A helical minibinder against ribosomal protein bS16

The starting design is a 93-residue helical minibinder that rests mainly through its third and fourth helices on small ribosomal subunit protein bS16 of Francisella philomiragia subsp. philomiragia. All structures and effects described here are computed, and none has been confirmed by experiment.

Target sequence: MVVIRMARGGAKKRPFYRIVVADKRSPRDGRFIEKLGFFNPLAKGGEERLKLDVAKAEAWLAKGAQPSDRVASLIKEAKKVA

Starting design: PSPEEIERARRRREDIRIAQEAIQDPAFRRRVTQRAREYAGGGPITDDIIFAAGISLIIELIEEEMGSEPEDPEAMDAIYAITDELVAIIRAQ

Predicted complex (target, then binder):
Amino acid sequence: MVVIRMARGGAKKRPFYRIVVADKRSPRDGRFIEKLGFFNPLAKGGEERLKLDVAKAEAWLAKGAQPSDRVASLIKEAKKVA
Amino acid sequence: PSPEEIERARRRREDIRIAQEAIQDPAFRRRVTQRAREYAGGGPITDDIIFAAGISLIIELIEEEMGSEPEDPEAMDAIYAITDELVAIIRAQ
Repeated sequence: MVVIRMARGGAKKRPFYRIVVADKRSPRDGRFIEKLGFFNPLAKGGEERLKLDVAKAEAWLAKGAQPSDRVASLIKEAKKVA
Repeated sequence: PSPEEIERARRRREDIRIAQEAIQDPAFRRRVTQRAREYAGGGPITDDIIFAAGISLIIELIEEEMGSEPEDPEAMDAIYAITDELVAIIRAQ
């Protein structure tokens, strides 16, 4: 089963999240099929807070990939900006 | 299901329980707000910053109680959702 989830990145005191397509059974955050973007909760100034390839995300959803609740919200947010 | 799958599901449930109980604890919510101030560094405390602080502290609490950080990606997905609830609780106060 293929899922779209956030994977933790960055440093412990500098949270940063990747948005990835992965196998549901993957035992590690670092293994994924495809990277769709990122969410940077500490973004300041000119830093991008959310970068997401909506077209690729929607293609995976159409194939039956299941987004986590947080990712579903981020996709919805990214579509509003588009 | 294999014995490994059963144990992973049990650990996932414990991680989720810890997170759910933590966000209902006013003392824990005060710790989250304090760390959010540290992340903000004098700037505005955004919902994103509260989310990041909440995740950080929930993981620390799970490590303290269970002896290791959450390793199950499904547990992490649930913790992200629980932390969104935490942000809403803090903002409603």

On the binder's third helix, Asp48, Phe51 and Ala52 cover a largely nonpolar target patch that includes Met6, Pro15, Tyr17, Phe39 and Pro41. On the fourth, Met76 lies against target Arg8, and Tyr80 against target Met6 and Tyr17. Salt bridges surround these contacts: binder Asp48, Glu69, Glu74, Asp77 and Asp84 pair with target Arg49, Arg8, Lys24, Arg5 and Arg70, respectively. Each candidate is made from, and compared with, the best design so far, called the working design.

The first candidate, Tyr39Leu with Glu74Leu, is expected to be a weaker binder. Tyr39, on the binder's second helix, touches target Lys13, Pro15 and Leu42, whereas leucine reaches only Leu42. Binder Leu74 still meets target Lys24 but cannot pair with its charge, and the bridge from binder Asp77 to target Arg5 also disappears. Either change could be responsible, and neither is kept.

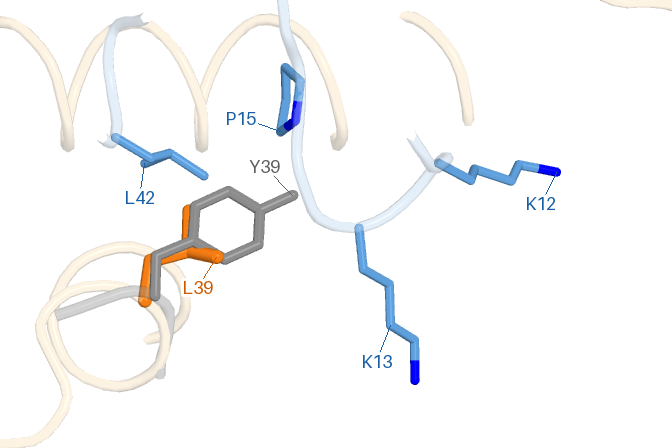
Tyr39Leu near target Lys13, Pro15 and Leu42, with the old side chain in gray, the new one in orange and target residues in blue. Here and below, any dashes link polar atoms that lie close in one sampled model; the text goes by what most predictions agree on, which may be fewer bonds.

Met76Gln with Tyr80Phe is predicted to diminish binding. The glutamine leaves target Arg8 and hydrogen-bonds to target Arg28. Phenylalanine keeps the tyrosine's partners, but binder Phe51 loses target Met6, Tyr17 and Phe39. The new polar contact may be poor compensation for that nonpolar packing.

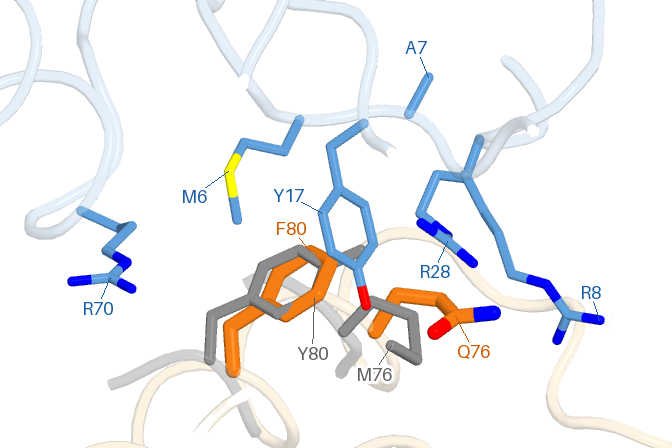
Tyr80Phe and Met76Gln with target Met6, Arg8, Tyr17 and Arg28.

Ile55Glu, on the third helix, is predicted to boost binding greatly. Isoleucine only grazes target Tyr17, while glutamate lies against both Tyr17 and target Arg8, forming a hydrogen bond with the first and a salt bridge with the second. A carboxylate appears well suited to a site bordered by a hydroxyl and a positive charge. Binder Ile59 and Glu69 let go of target Arg8, while binder Tyr39 and Ser56 gain hydrogen bonds to the target backbone at Lys13 and Lys12. This candidate becomes the working design.

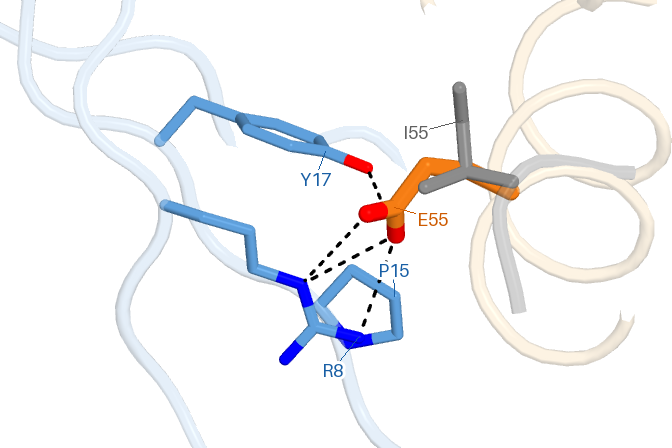
Ile55Glu with target Arg8, Pro15 and Tyr17.

Ile49Val leaves predicted binding about the same. Both side chains merely brush target Pro41 and Leu42, so removing a methyl group probably costs little. A new contact between binder Glu60 and target Lys13 brings no evident benefit, and Ile49 stays.

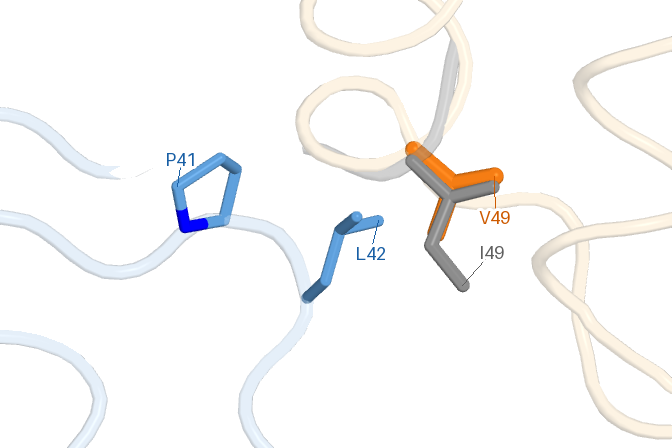
Ile49Val beside target Pro41 and Leu42.

The candidate carrying Ser56Asp and Ala88Lys is expected to be a weaker binder. Aspartate trades the serine's hydrogen bond to the target backbone at Lys12 for one at Lys13, and forms a salt bridge with target Arg8. Binder Glu55 meanwhile loses its packing against that arginine, so the neighboring acids may be competing. Binder position 88 has no lasting target contact in either form, though an indirect effect cannot be excluded.

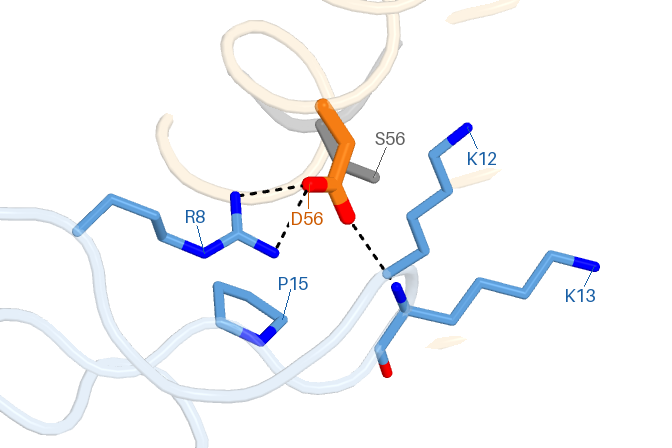
Ser56Asp with target Arg8, Lys12 and Lys13.

Together, Ser56Tyr and Glu74Ser are predicted to diminish binding sharply. They replace the serine that hydrogen-bonds to the target backbone at Lys12 and the acid that pairs with target Lys24. The candidate cannot be placed reliably on the target, so crowding of that backbone by the large ring is only a possibility.

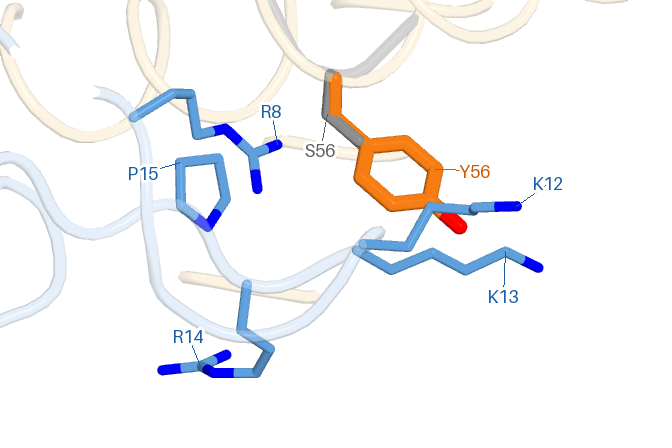
Ser56Tyr overlaid on the working design's pose, near target Arg8, Lys12, Lys13 and Pro15.

With Glu55Met and Tyr80Trp, the design is expected to be a much weaker binder. Methionine makes neither the salt bridge to target Arg8 nor the hydrogen bond to target Tyr17, which it scarcely reaches. Tryptophan keeps target Met6 but exchanges Tyr17 for target Arg5. Both changes thus withdraw from Tyr17, and the return of binder Glu69 to target Arg8 apparently cannot make up the loss.

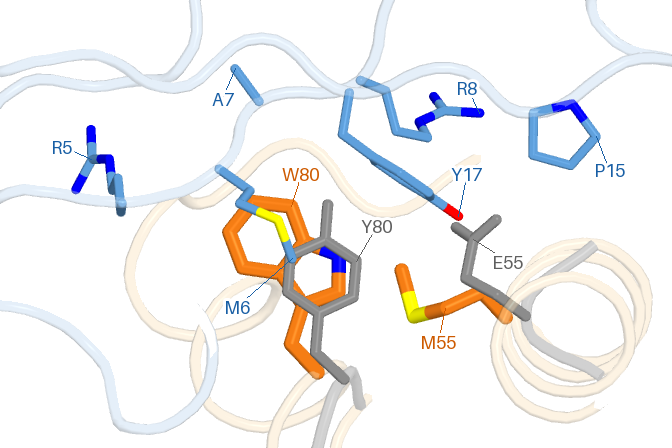
Tyr80Trp and Glu55Met with target Arg5, Met6, Arg8 and Tyr17.

Glu71Asp with Asp77Gly is predicted to diminish binding. In the binder loop before the fourth helix, Asp71 gains a backbone-to-backbone hydrogen bond with target Arg28, which glutamate only skims. Binder Asp77 by now touches target Arg5 and Ser68 only lightly, and glycine loses even that. These small shifts do not explain the result, although glycine's flexibility may destabilize the helix.

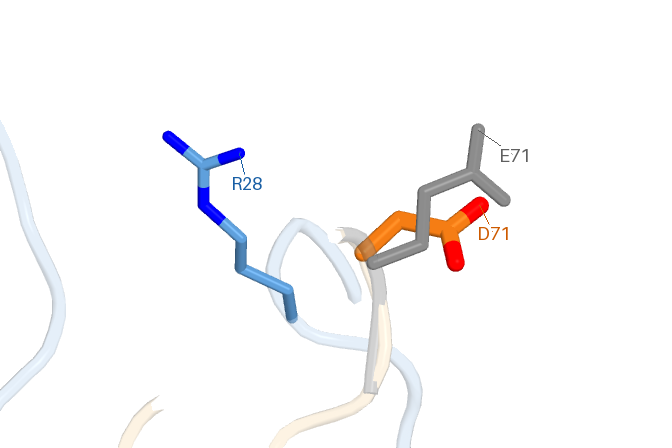
Glu71Asp beside target Arg28.

Glu55Leu alone is expected to give a far weaker binder. No dependable arrangement of the complex emerges, but leucine clearly cannot reproduce the glutamate's polar bonds to target Arg8 and Tyr17. As a single change, it supports the inference that this site needs more than nonpolar bulk.

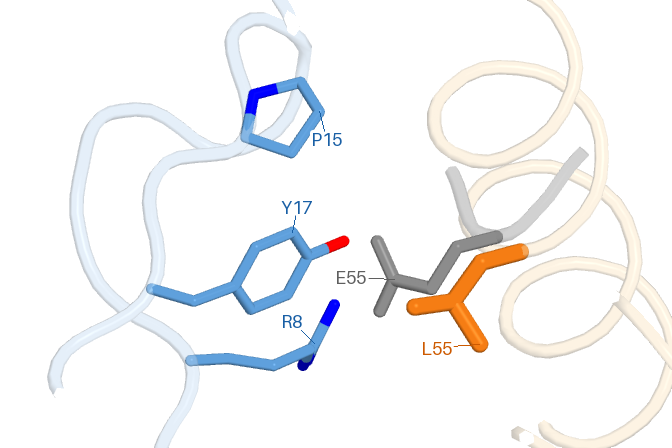
Glu55Leu superimposed on the working design's pose, with target Arg8, Pro15 and Tyr17.

Asp77Val and Tyr80Ile, both on the fourth helix, are predicted to boost binding. Valine settles against target Arg5, where aspartate makes only a glancing contact. Isoleucine retains target Met6 and Tyr17 and adds target Arg70. Compact nonpolar groups may suit the hydrocarbon stems of these arginines, though the two contributions cannot be separated here.

Elsewhere, binder Arg8, Arg35 and Met76 gain contacts with target Pro27, Lys13 and Arg8, respectively. Binder Phe51 parts from target Met6, and binder Ser56 loses its hydrogen bond to the target backbone. Both changes join Glu55 in the working design.

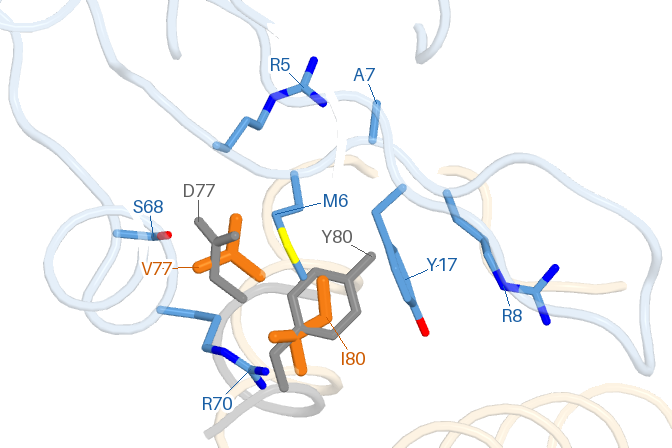
Tyr80Ile and Asp77Val with target Arg5, Met6, Tyr17, Ser68 and Arg70.

Arg8Asn, on the binder's first helix, makes essentially no difference to predicted binding. Contact with target Pro27 gives way to a hydrogen bond with target Arg28, while binder Pro73 loses its own contact with Arg28. The gain and losses may balance, and the change is not adopted.

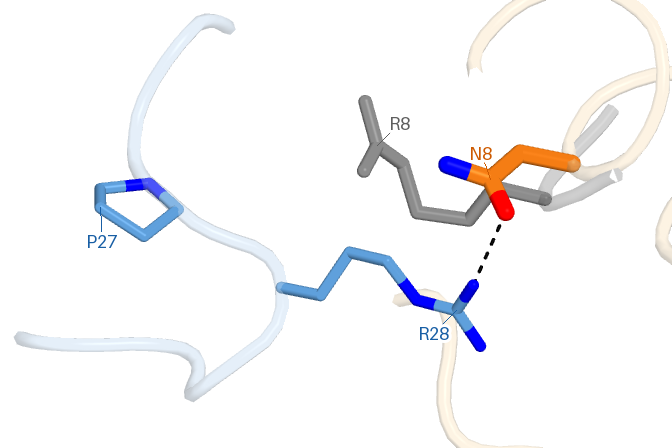
Binder Arg8Asn near target Pro27 and Arg28.

Combining Arg35Asp with Ser56Glu is expected to yield a much weaker binder. Binder Arg35 rests on target Lys13 despite their like charges, and the shorter aspartate finds no stable partner. Where serine makes only faint contacts, binder Glu56 bridges to target Arg8 and hydrogen-bonds to the Lys13 backbone. However, binder Tyr39 loses its bond to that backbone and binder Ala52 leaves target Pro15. Complementary charge seems insufficient when the surrounding fit is disturbed.

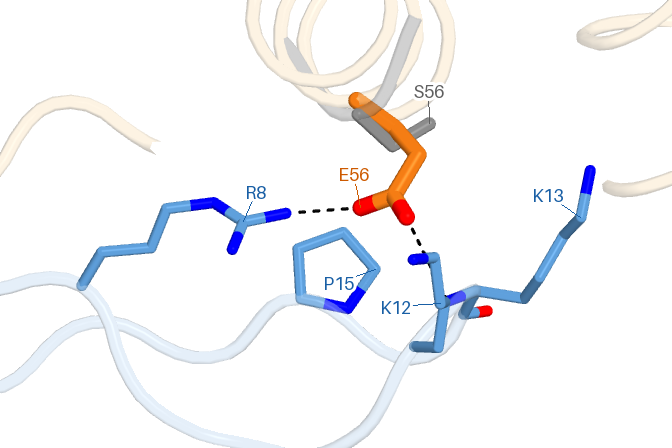
Ser56Glu with target Arg8, Lys12, Lys13 and Pro15.

Glu74Arg with Asp84Ser is predicted to diminish binding severely. In the working design, Glu74 lies against target Lys24 and Asp84 forms a salt bridge with target Arg70. The new complex is too uncertain for its contacts to be read, but putting a positive charge near the lysine and removing the arginine's partner are both plausible costs.

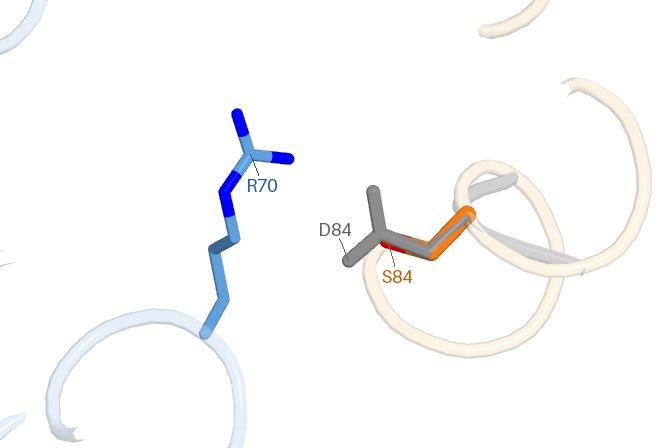
Asp84Ser overlaid on the working design's pose, beside target Arg70.

The Glu71Phe candidate is expected to be a far weaker binder. The loop glutamate now only brushes target Asp29, and phenylalanine makes no persistent contact. Binder Arg8 loses target Pro27, while binder Ser56 regains its bond to the target backbone at Lys12. These contacts do not account for so large an effect; an exposed ring or the loss of negative charge near a basic target might contribute.

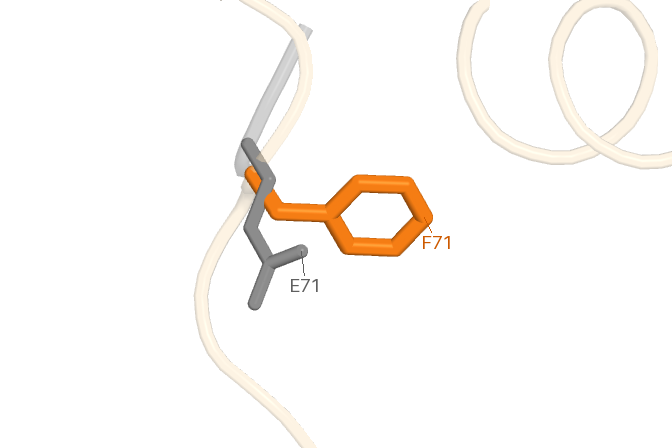
Glu71Phe, with no target residue near enough to be drawn.

Met76Val with Ile80Tyr is predicted to diminish binding greatly. The short valine loses the methionine's contact with target Arg8, and tyrosine holds target Met6 and Tyr17 but not Arg70. Binder Phe51 picks up target Met6 and Arg70, while binder Arg35 leaves target Lys13. Poorer packing of the fourth helix against the target arginines is a likely cause.

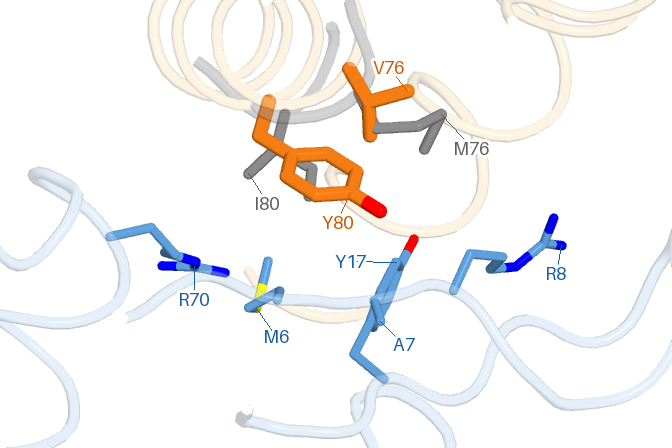
Ile80Tyr and Met76Val with target Met6, Arg8, Tyr17 and Arg70.

On its own, Ile80Phe is expected to make a weaker binder. Like tyrosine, phenylalanine meets target Met6 and Tyr17 but misses Arg70, and binder Phe51 again gains Met6 and Arg70. Binder Met76 and Arg35 lose target Arg8 and Lys13. This isolates a preference for isoleucine over phenylalanine, perhaps because the ring alters how the helix sits.

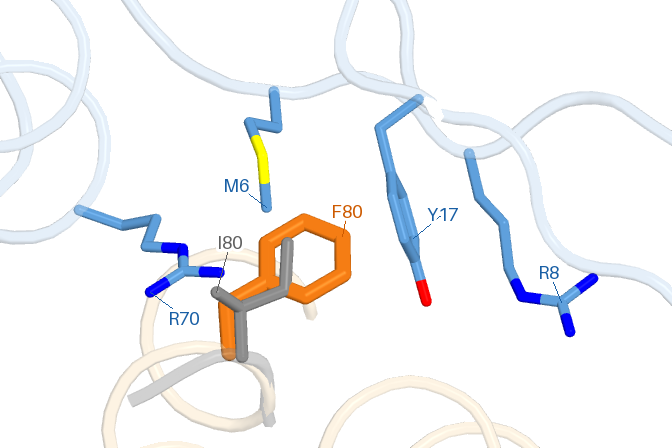
Ile80Phe among target Met6, Arg8, Tyr17 and Arg70.

Glu55Arg and Glu74Val together are predicted to diminish binding steeply. The first reverses the charge that pairs with target Arg8, and the second removes an acid resting on target Lys24. Repulsion between the arginines is a reasonable inference, but there is no trustworthy structure against which to check it.

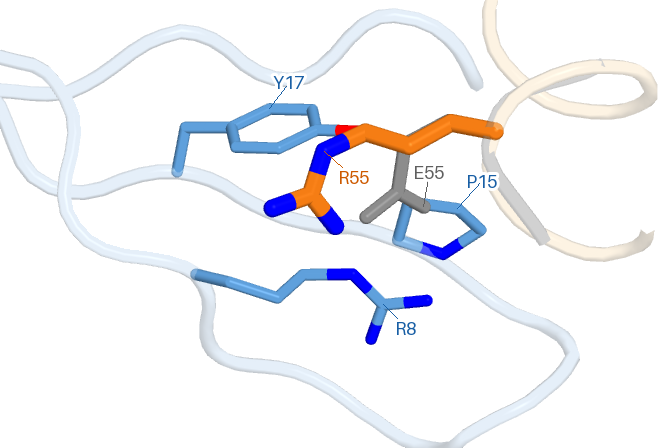
Glu55Arg superimposed on the working design's pose, with target Arg8, Pro15 and Tyr17.

The candidate with Asp48Phe and Met76Trp is expected to be a much weaker binder. Binder Asp48 lies on target Phe39 and Pro41 and pairs with target Arg49, while the flexible Met76 rests along target Arg8. The replacements remove a charge and add rigid bulk that may not fit, although the candidate's position on the target is unresolved.

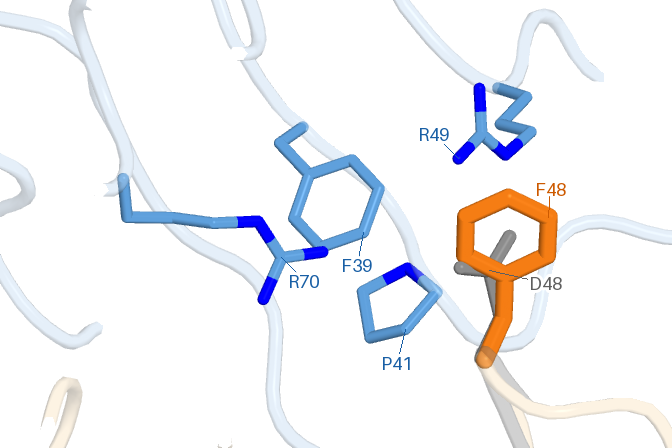
Asp48Phe overlaid on the working design's pose, near target Phe39, Pro41 and Arg49.

Glu60Gln with Ile80Ala is predicted to diminish binding by a wide margin. Glutamine removes the charge from a side chain touching target Lys12, and alanine is probably too small to span target Met6, Tyr17 and Arg70 as isoleucine does. With no reliable placement of the candidate, both explanations remain tentative.

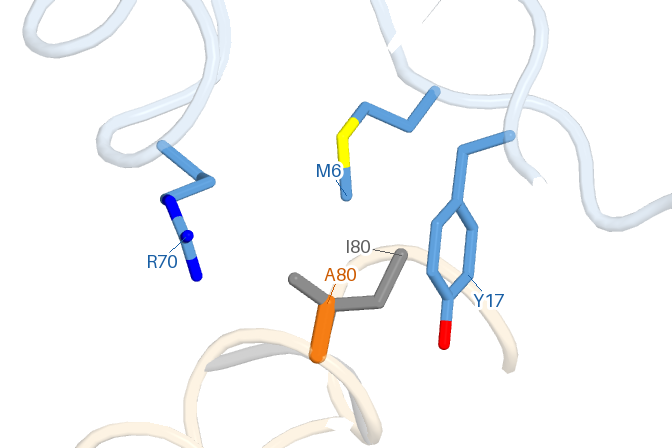
Ile80Ala set onto the working design's pose, with target Met6, Tyr17 and Arg70.

The best design overall carries Ile55Glu, Asp77Val and Tyr80Ile, and is expected to be a far stronger binder than the starting design. Its interface is modelled with confidence.

Final design: PSPEEIERARRRREDIRIAQEAIQDPAFRRRVTQRAREYAGGGPITDDIIFAAGESLIIELIEEEMGSEPEDPEAMVAIIAITDELVAIIRAQ

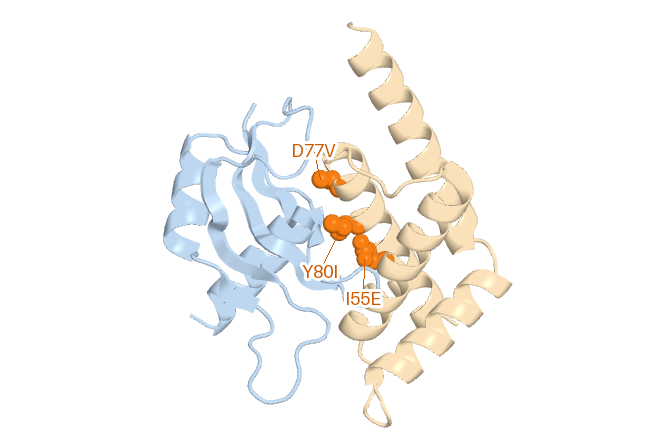
The whole final complex, with the target in pale blue, the binder in pale orange and the side chains that differ from the start as orange spheres.

Against this target, the predictions favor a closely fitted nonpolar center with acids placed to meet particular basic residues. The clearest preference is for glutamate at binder position 55, where it engages target Arg8 and Tyr17 together. At binder position 80 they favor isoleucine, spanning target Met6, Tyr17 and Arg70. Binder Val77 on target Arg5 and binder Met76 on target Arg8 extend that packing, though the evidence for each comes from paired changes.

The same caution applies to keeping binder Tyr39 beside target Lys13 and Leu42, and the binder acids Asp48, Glu74 and Asp84 beside target Arg49, Lys24 and Arg70. Binder Phe51 and Ala52 cover the nonpolar patch, and binder Glu63 and Glu69 pair with target Lys12, but these are never varied. Binder positions 8 and 49 tolerate the changes tried.

The predictions disfavor candidates with a nonpolar or positive residue at binder position 55, an aromatic ring or alanine at 80, phenylalanine at 71, or glycine at 77. Candidates that replace binder Ser56 with an acid or tyrosine also fare worse, always alongside a second change. Even on so basic a surface, an added salt bridge appears to help only when it suits the packing around it.